# Substitutions in a minibinder against L-rhamnose mutarotase

The starting design is a helical minibinder of 92 residues: NEEEEEGEINVEDMEFVLEFAIEMNRSLLEELEREGLGSEELEEDFEEIAADVEEAFAAFSENQDDRDARRRFRREFRRLLRFQERLERILD

Its target is L-rhamnose mutarotase from Verminephrobacter eiseniae: MSTEKVAFRMFLIPGCAAEYQRRHAAIWPELSALLRAAGVSDYSIYLDQEHHVLFATLRRSRAHGMDALPAHPVMRRWWAHMADIMRYGTDGTPIVEPLPCMFHMD

The predicted pose of the binder on its target:
Amino acid sequence: MSTEKVAFRMFLIPGCAAEYQRRHAAIWPELSALLRAAGVSDYSIYLDQEHHVLFATLRRSRAHGMDALPAHPVMRRWWAHMADIMRYGTDGTPIVEPLPCMFHMD
Amino acid sequence: NEEEEEGEINVEDMEFVLEFAIEMNRSLLEELEREGLGSEELEEDFEEIAADVEEAFAAFSENQDDRDARRRFRREFRRLLRFQERLERILD
């Protein structure tokens, strides 16, 4: 079984790049542990400063638990913690747009 | 970041995370069995590791200011996550 590489984008409120980075430097141990337990690895978030777009990539195991994360209390508490500096939907979760893979080379 | 400043553990949150991690390991063991890759040794290792981390968590929950209990819990939880990585590599 192989891991799959996933990409998506999120949207930062202008002026909040330093705060976004600072909060992730202080990521809750519970959230970090939850992501690892869900089979997530190699998770990176990049910022397009001009357009305030966050590009995320990660790997996840074939038997990953990512589909359960939106309902998990720790994930929801993190999203509430980040809500003042990111664009969110009406359901109280961040706006997340999946990105299809257009090219891969080993 | 792995900095440990005010990174004290929220017990209610960590309980949910521990439950999640244990269920993930059970799901992985079931998948290994379906693939013909399971073993009694893996099952026994999981039972021991799960019992150890649950015992460490119970002790830490009972006295959250006990730094030794917190350290033991962190060690046992890391052991559980490493076991999960082992299961994932077998499935790879």

The binder meets the target mainly through two helices. On helix 2, V17 and F20 cover a largely nonpolar patch that includes target A33, L34, A37 and V74, while binder D13 sits between target E30 and R77. Helix 4 runs past target A33, R36 and A37 toward S61, and the binder's tail reaches the target's N-terminus.

All structures and changes in binding here come from computation, not measurement. Each variant is built on, and compared with, the best design so far, called the template.

## E4->D and G7->K

Binder E4, in helix 1, has no lasting target contact, and G7, in the following loop, only grazes target P29. The predicted verdict on this pair is an improved binder, which becomes the template.

K7 now rests against target P29, while D4 stays free. The lysine's long carbon chain plausibly covers the proline ring, though the two substitutions are not tested separately.

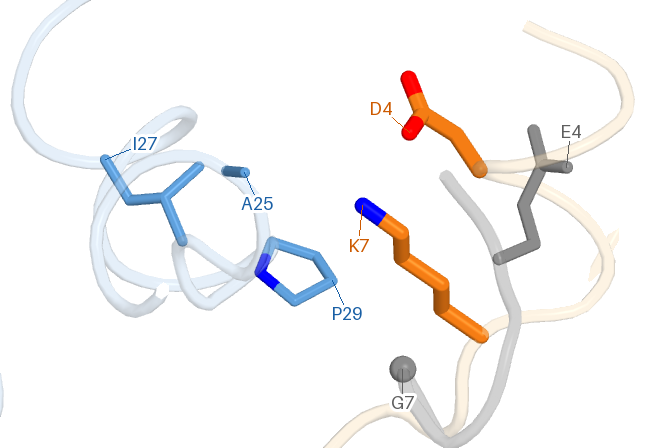
G7->K and E4->D with target A25, I27 and P29; old side chains are gray, new ones orange and target residues blue. These views use one predicted model apiece and draw its polar contacts as dashes; the text follows the consensus of the predictions, so the two can differ.

## D13->N

Binder D13 lies against target E30 and V74 and forms a salt bridge with R77. It would seem that D13->N leaves predicted affinity higher, and it is carried forward.

N13 keeps those neighbors and hydrogen-bonds to target R77, while binder I9 gains contact with E30. Removing a negative charge beside that glutamate may be worth more than the salt bridge.

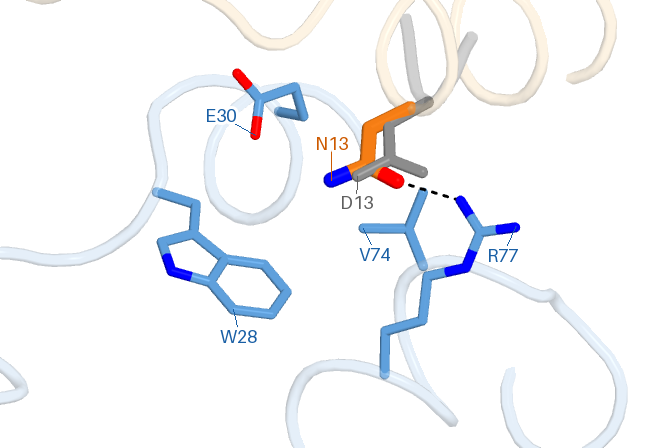
D13->N with target W28, E30, V74 and R77.

## M24->F, E31->R and L81->M

On helix 2, M24 touches target G65 and E31 brushes A63; on helix 4, L81 meets target R36 and A37. In the model, this variant looks neither better nor worse than the template, which stays.

F24 adds target H64, R31 and M81 keep the old contacts, and binder K7 leaves target P29. Gains and losses may cancel.

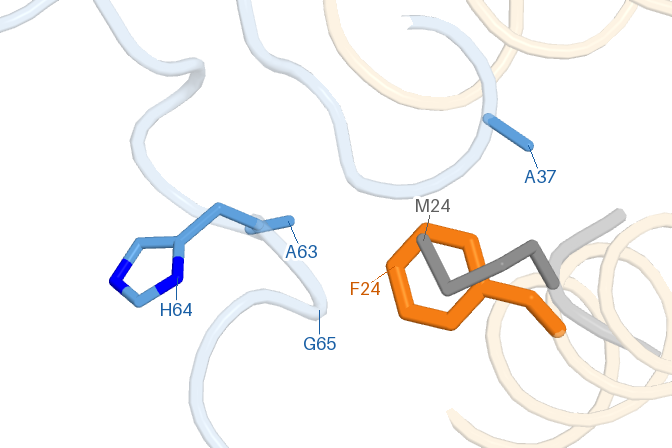
M24->F with target A37, A63, H64 and G65.

## N13->I

Binder N13 touches target E30 and V74 and hydrogen-bonds to R77. The computed verdict on isoleucine is a greatly impaired binder, so N13 stays.

I13 reaches the same residues without the hydrogen bond. Its branch at the beta carbon, right beside the backbone, may fit poorly in this stretch of helix.

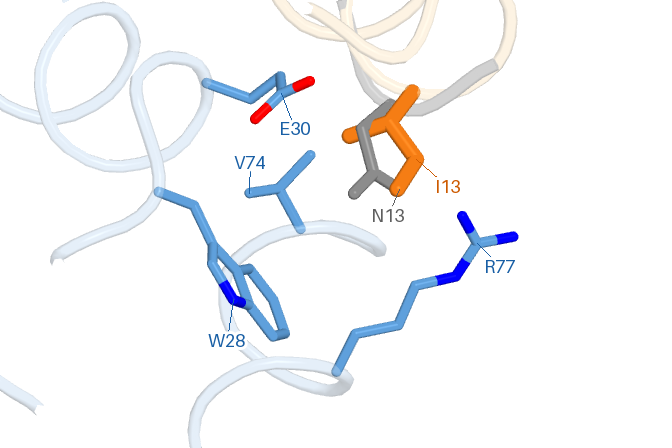
N13->I with target W28, E30, V74 and R77.

## M24->F and L81->M

Binder M24, against target G65, and L81, against target R36 and A37, now change as a pair. Predicted affinity seems slightly lower, and the template is kept.

F24 again reaches target H64, and M81 holds the leucine's partners. Extra contact evidently need not mean a better fit.

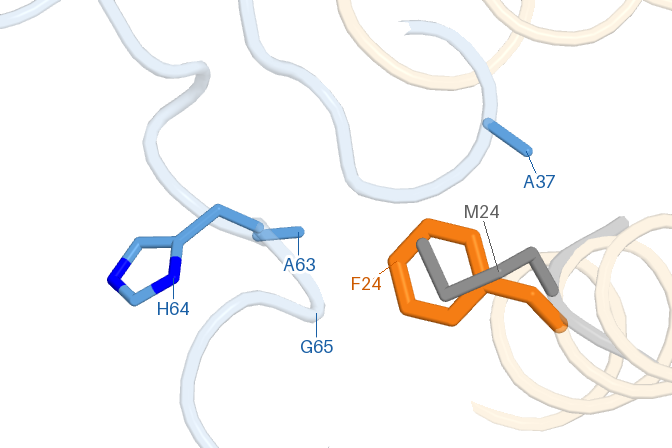
M24->F beside target A37, A63, H64 and G65.

## M24->F and E88->Q

Binder M24 touches target G65, and E88, on helix 4, hydrogen-bonds to target S61. The variant looks level with the template in predicted binding and is not adopted.

Q88 keeps that bond and adds one to the backbone of target A63. F24 gains target H64, but binder F20 loses target A68 and binder I9 loses E30, perhaps offsetting the gains.

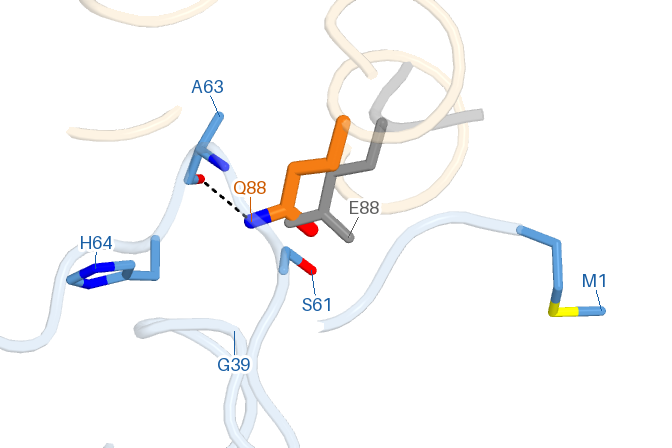
E88->Q with target M1, G39, S61, A63 and H64.

## V17->I

Binder V17 nestles among target E30, A33, L34 and V74. The predicted verdict is a much poorer binder, so valine remains.

I17 has the same neighbors, but binder K7, I9 and M14 each lose a contact. The site is probably so snug that an extra carbon shifts the helix and its preceding loop.

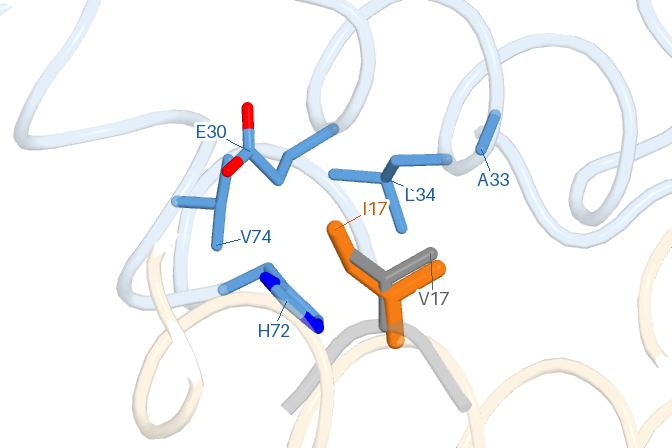
V17->I with target E30, A33, L34, H72 and V74.

## E19->D, M24->F and L81->M

Binder E19, on helix 2, has no regular target partner; M24 meets target G65, and L81 meets target R36 and A37. It would seem that the trio lowers computed affinity, and it is dropped.

D19 stays free, F24 adds target H64, and M81 keeps its neighbors. Since the other two substitutions alone cost only a little, aspartate's weak helix preference may add to the loss here.

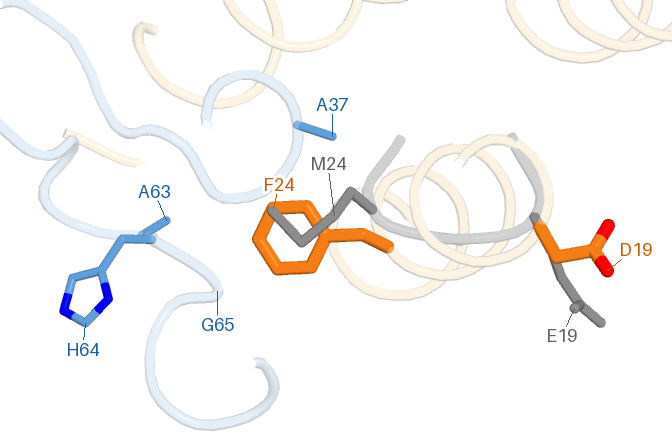
M24->F and E19->D with target A37, A63, H64 and G65.

## N13->M

Methionine replaces binder N13, which touches target E30 and V74 and bonds to R77. The modelled variant looks no better or worse, leaving the template unchanged.

M13 lies against those residues and target W28, while binder I9 loses E30. The hydrogen bond thus appears dispensable, suggesting that isoleucine's trouble here is its shape.

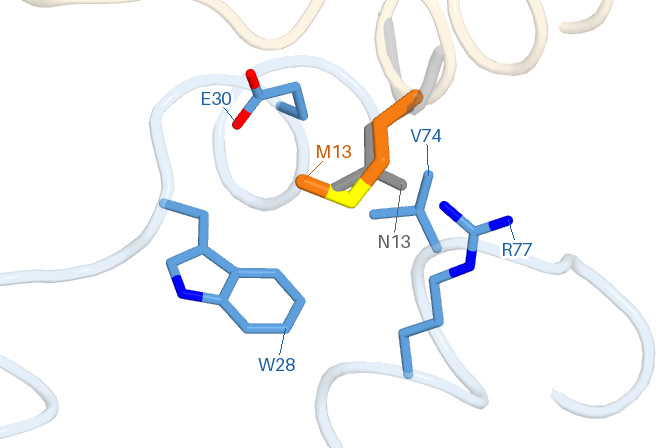
N13->M with target W28, E30, V74 and R77.

## I9->Y

Binder I9 leans on target E30 from the loop before helix 2. Tyrosine earns the predicted verdict of an equivalent binder, and I9 stays.

Y9 spans target P29 and E30. This loop position may be too exposed for a larger ring to bury much useful surface.

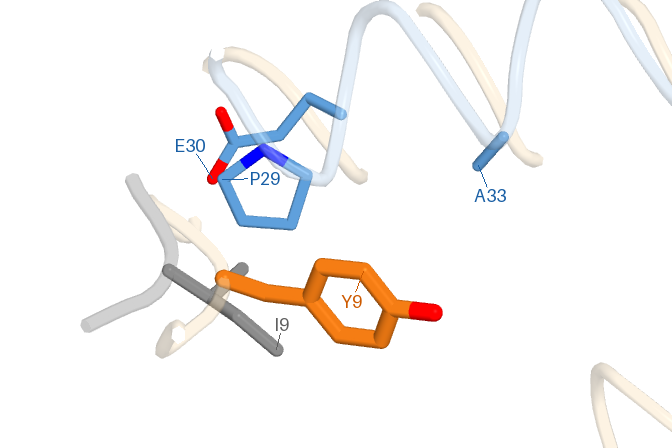
I9->Y with target P29, E30 and A33.

## N13->Q, V53->I and E54->K

Binder N13 contacts target E30, V74 and R77, whereas V53 and E54, on helix 3, lie off the interface. Predicted affinity seems to stay where it was, as does the template.

Q13 keeps the same neighbors without the hydrogen bond to target R77. Like methionine, glutamine is neutral and unbranched near the backbone, which may be why it is tolerated.

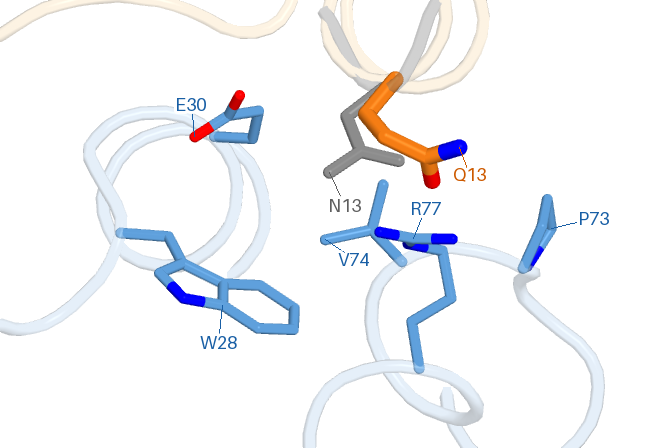
N13->Q with target W28, E30, P73, V74 and R77.

## M14->H, M24->N and D92->S

Binder M14, on helix 2, covers target E30 and A33; M24 touches target G65; and the terminal D92 bonds to the backbone of target S2. The variant looks far worse in prediction and is discarded.

H14 loses target A33, N24 turns to the backbone of target A37, and S92 loses the hydrogen bond. Binder K7, I9 and N10 also lose contacts. Removing nonpolar bulk may unseat helix 2, but no single substitution can be blamed.

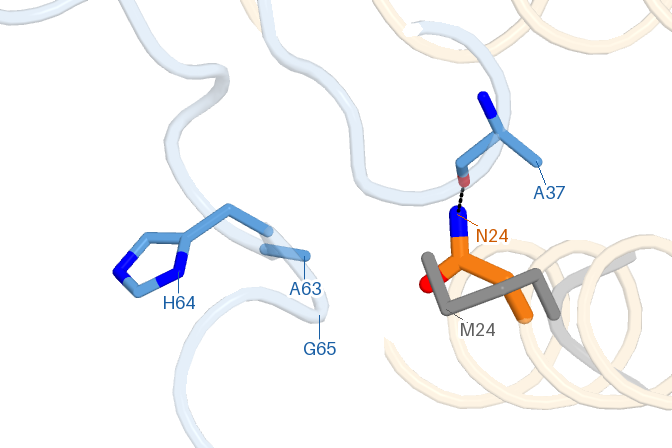
M24->N with target A37, A63, H64 and G65.

## M14->N and F16->H

Binder M14 covers target E30 and A33, while F16 touches target P73 and makes a backbone hydrogen bond with H72. The computed verdict is a severely impaired binder, and neither substitution is kept.

H16 preserves its contacts. N14 bonds to target E30 but gives up A33, and the binder's loop again loses its hold. The repetition points to the loss of M14, without isolating it.

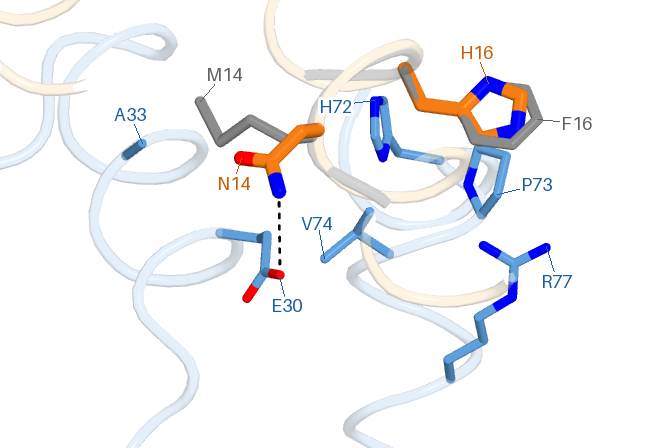
F16->H and M14->N with target E30, A33, H72, P73, V74 and R77.

## F77->W and Q84->Y

On helix 4, F77 touches target A33, and Q84 bonds to the backbone of target A37. It would seem that this pair leaves expected affinity about the same, so the template stands.

W77 extends to target A37, and Y84 bonds instead to the backbone of target A63. Binder E88 and D92 lose contacts, so the larger rings may simply trade one grip for another.

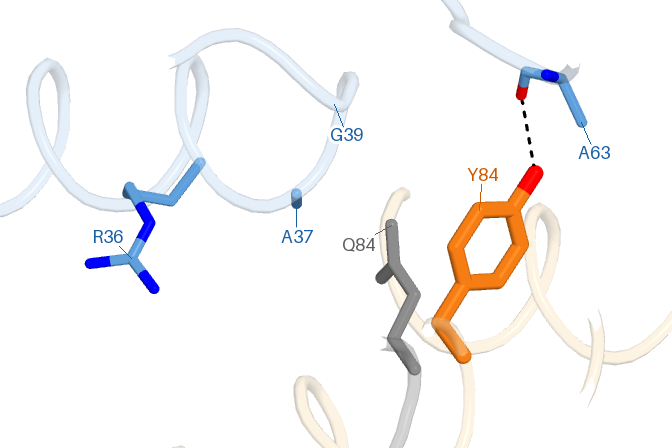
Q84->Y with target R36, A37, G39 and A63.

## F16->E, E19->D and E88->Q

Binder F16 contacts target H72 and P73, E19 is free, and E88 bonds to target S61. In the model, this variant looks like a slightly better binder, and all three substitutions enter the template.

E16 keeps the old contacts and D19 makes none. Q88 retains target S61, adds M1 and A63, and bonds to the A63 backbone. Its amide can donate a hydrogen bond, unlike a carboxylate, which may help, though the credit belongs to the set.

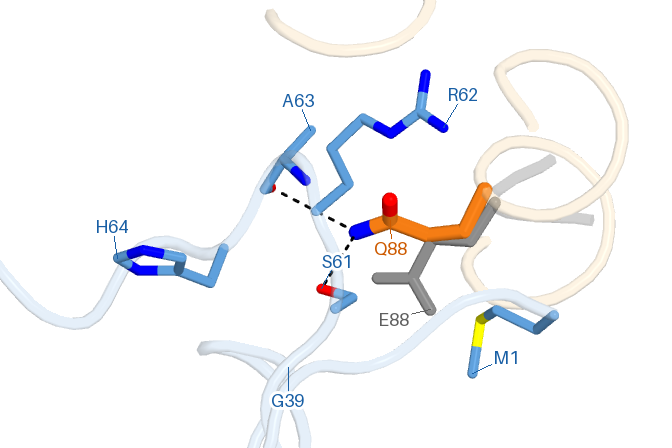
E88->Q with target M1, G39, S61, R62, A63 and H64.

## E5->D, N13->D and M24->F

Binder E5, in helix 1, is off the interface, N13 now hydrogen-bonds to both target E30 and R77, and M24 touches target G65. The predicted verdict is an impaired binder, so the template holds.

D5 stays free and F24 adds target H64. D13 regains the salt bridge to target R77 but loses the bond to E30, and binder E12 loses its own bridge to R77. This fits the earlier preference for a neutral residue at position 13.

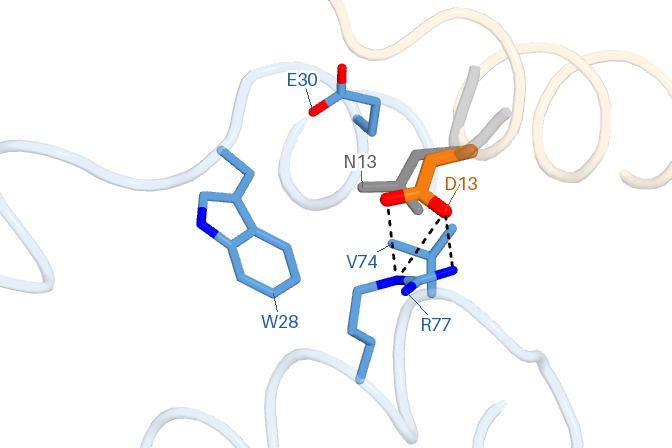
N13->D with target W28, E30, V74 and R77.

## K7->E and R89->F

Binder K7 rests on target P29, and R89, on helix 4, on target M1. Computed affinity seems essentially unmoved, and the pair is not carried forward.

Both new residues keep those partners. Tolerance of the charge reversal suggests that side-chain contact matters more than charge at position 7.

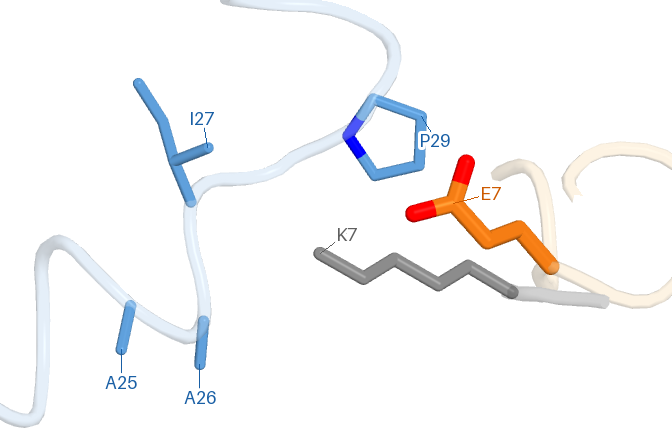
K7->E with target A25, A26, I27 and P29.

## R74->G, L81->Y and D92->H

Binder R74, on helix 4, skims target P29; L81 meets target R36 and A37; and D92 holds target M1 and S2. The variant looks comparable in predicted binding, so the template is retained.

G74 has no stable contact, Y81 keeps only target R36, and H92 bonds to target R62 and the M1 backbone. Binder D4 gains a salt bridge to target R36, while binder Q88 and R89 leave M1. These exchanges may balance out.

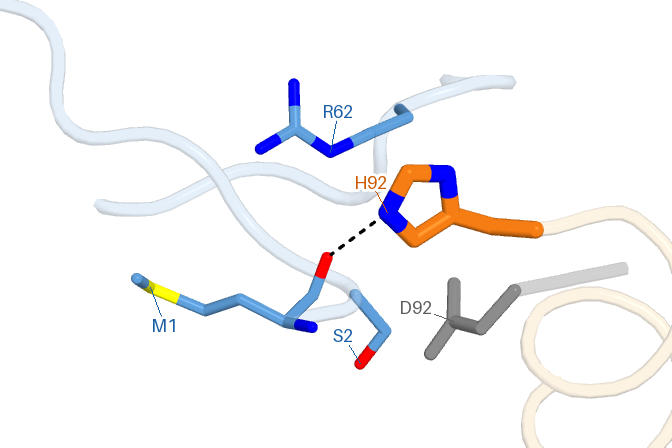
D92->H with target M1, S2 and R62.

## The resulting design

The best design overall carries E4->D, G7->K, D13->N, F16->E, E19->D and E88->Q: NEEDEEKEINVENMEEVLDFAIEMNRSLLEELEREGLGSEELEEDFEEIAADVEEAFAAFSENQDDRDARRRFRREFRRLLRFQERLQRILD

It is predicted to bind far better than the starting design, and its interface is modelled with confidence.

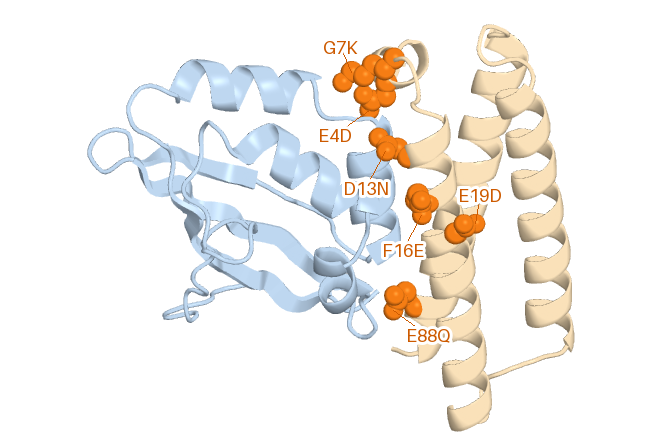
The final complex, with the target pale blue, the binder pale orange and side chains that differ from the start as orange spheres.

## What this target wants from a binder

The predictions favor a closely fitted nonpolar face on helix 2, with binder M14, V17 and F20 over target A33, L34, A37 and V74. Valine suits position 17, where even isoleucine is very costly, and both variants with a polar replacement for M14 fare badly. F20 is never varied, so its role is inferred from contacts alone.

At binder position 13, between target E30 and R77, they favor a neutral side chain without beta branching. Asparagine serves, methionine and apparently glutamine match it, and aspartate and especially isoleucine are best avoided.

The edges are more permissive. The favored design places a side chain from position 7 against target P29 and an amide from position 88 beside target S61 and A63, although neither benefit is isolated. Binder position 16 need not be aromatic, and variants with larger rings at positions 9, 24, 77, 81 or 84 bring no predicted gain.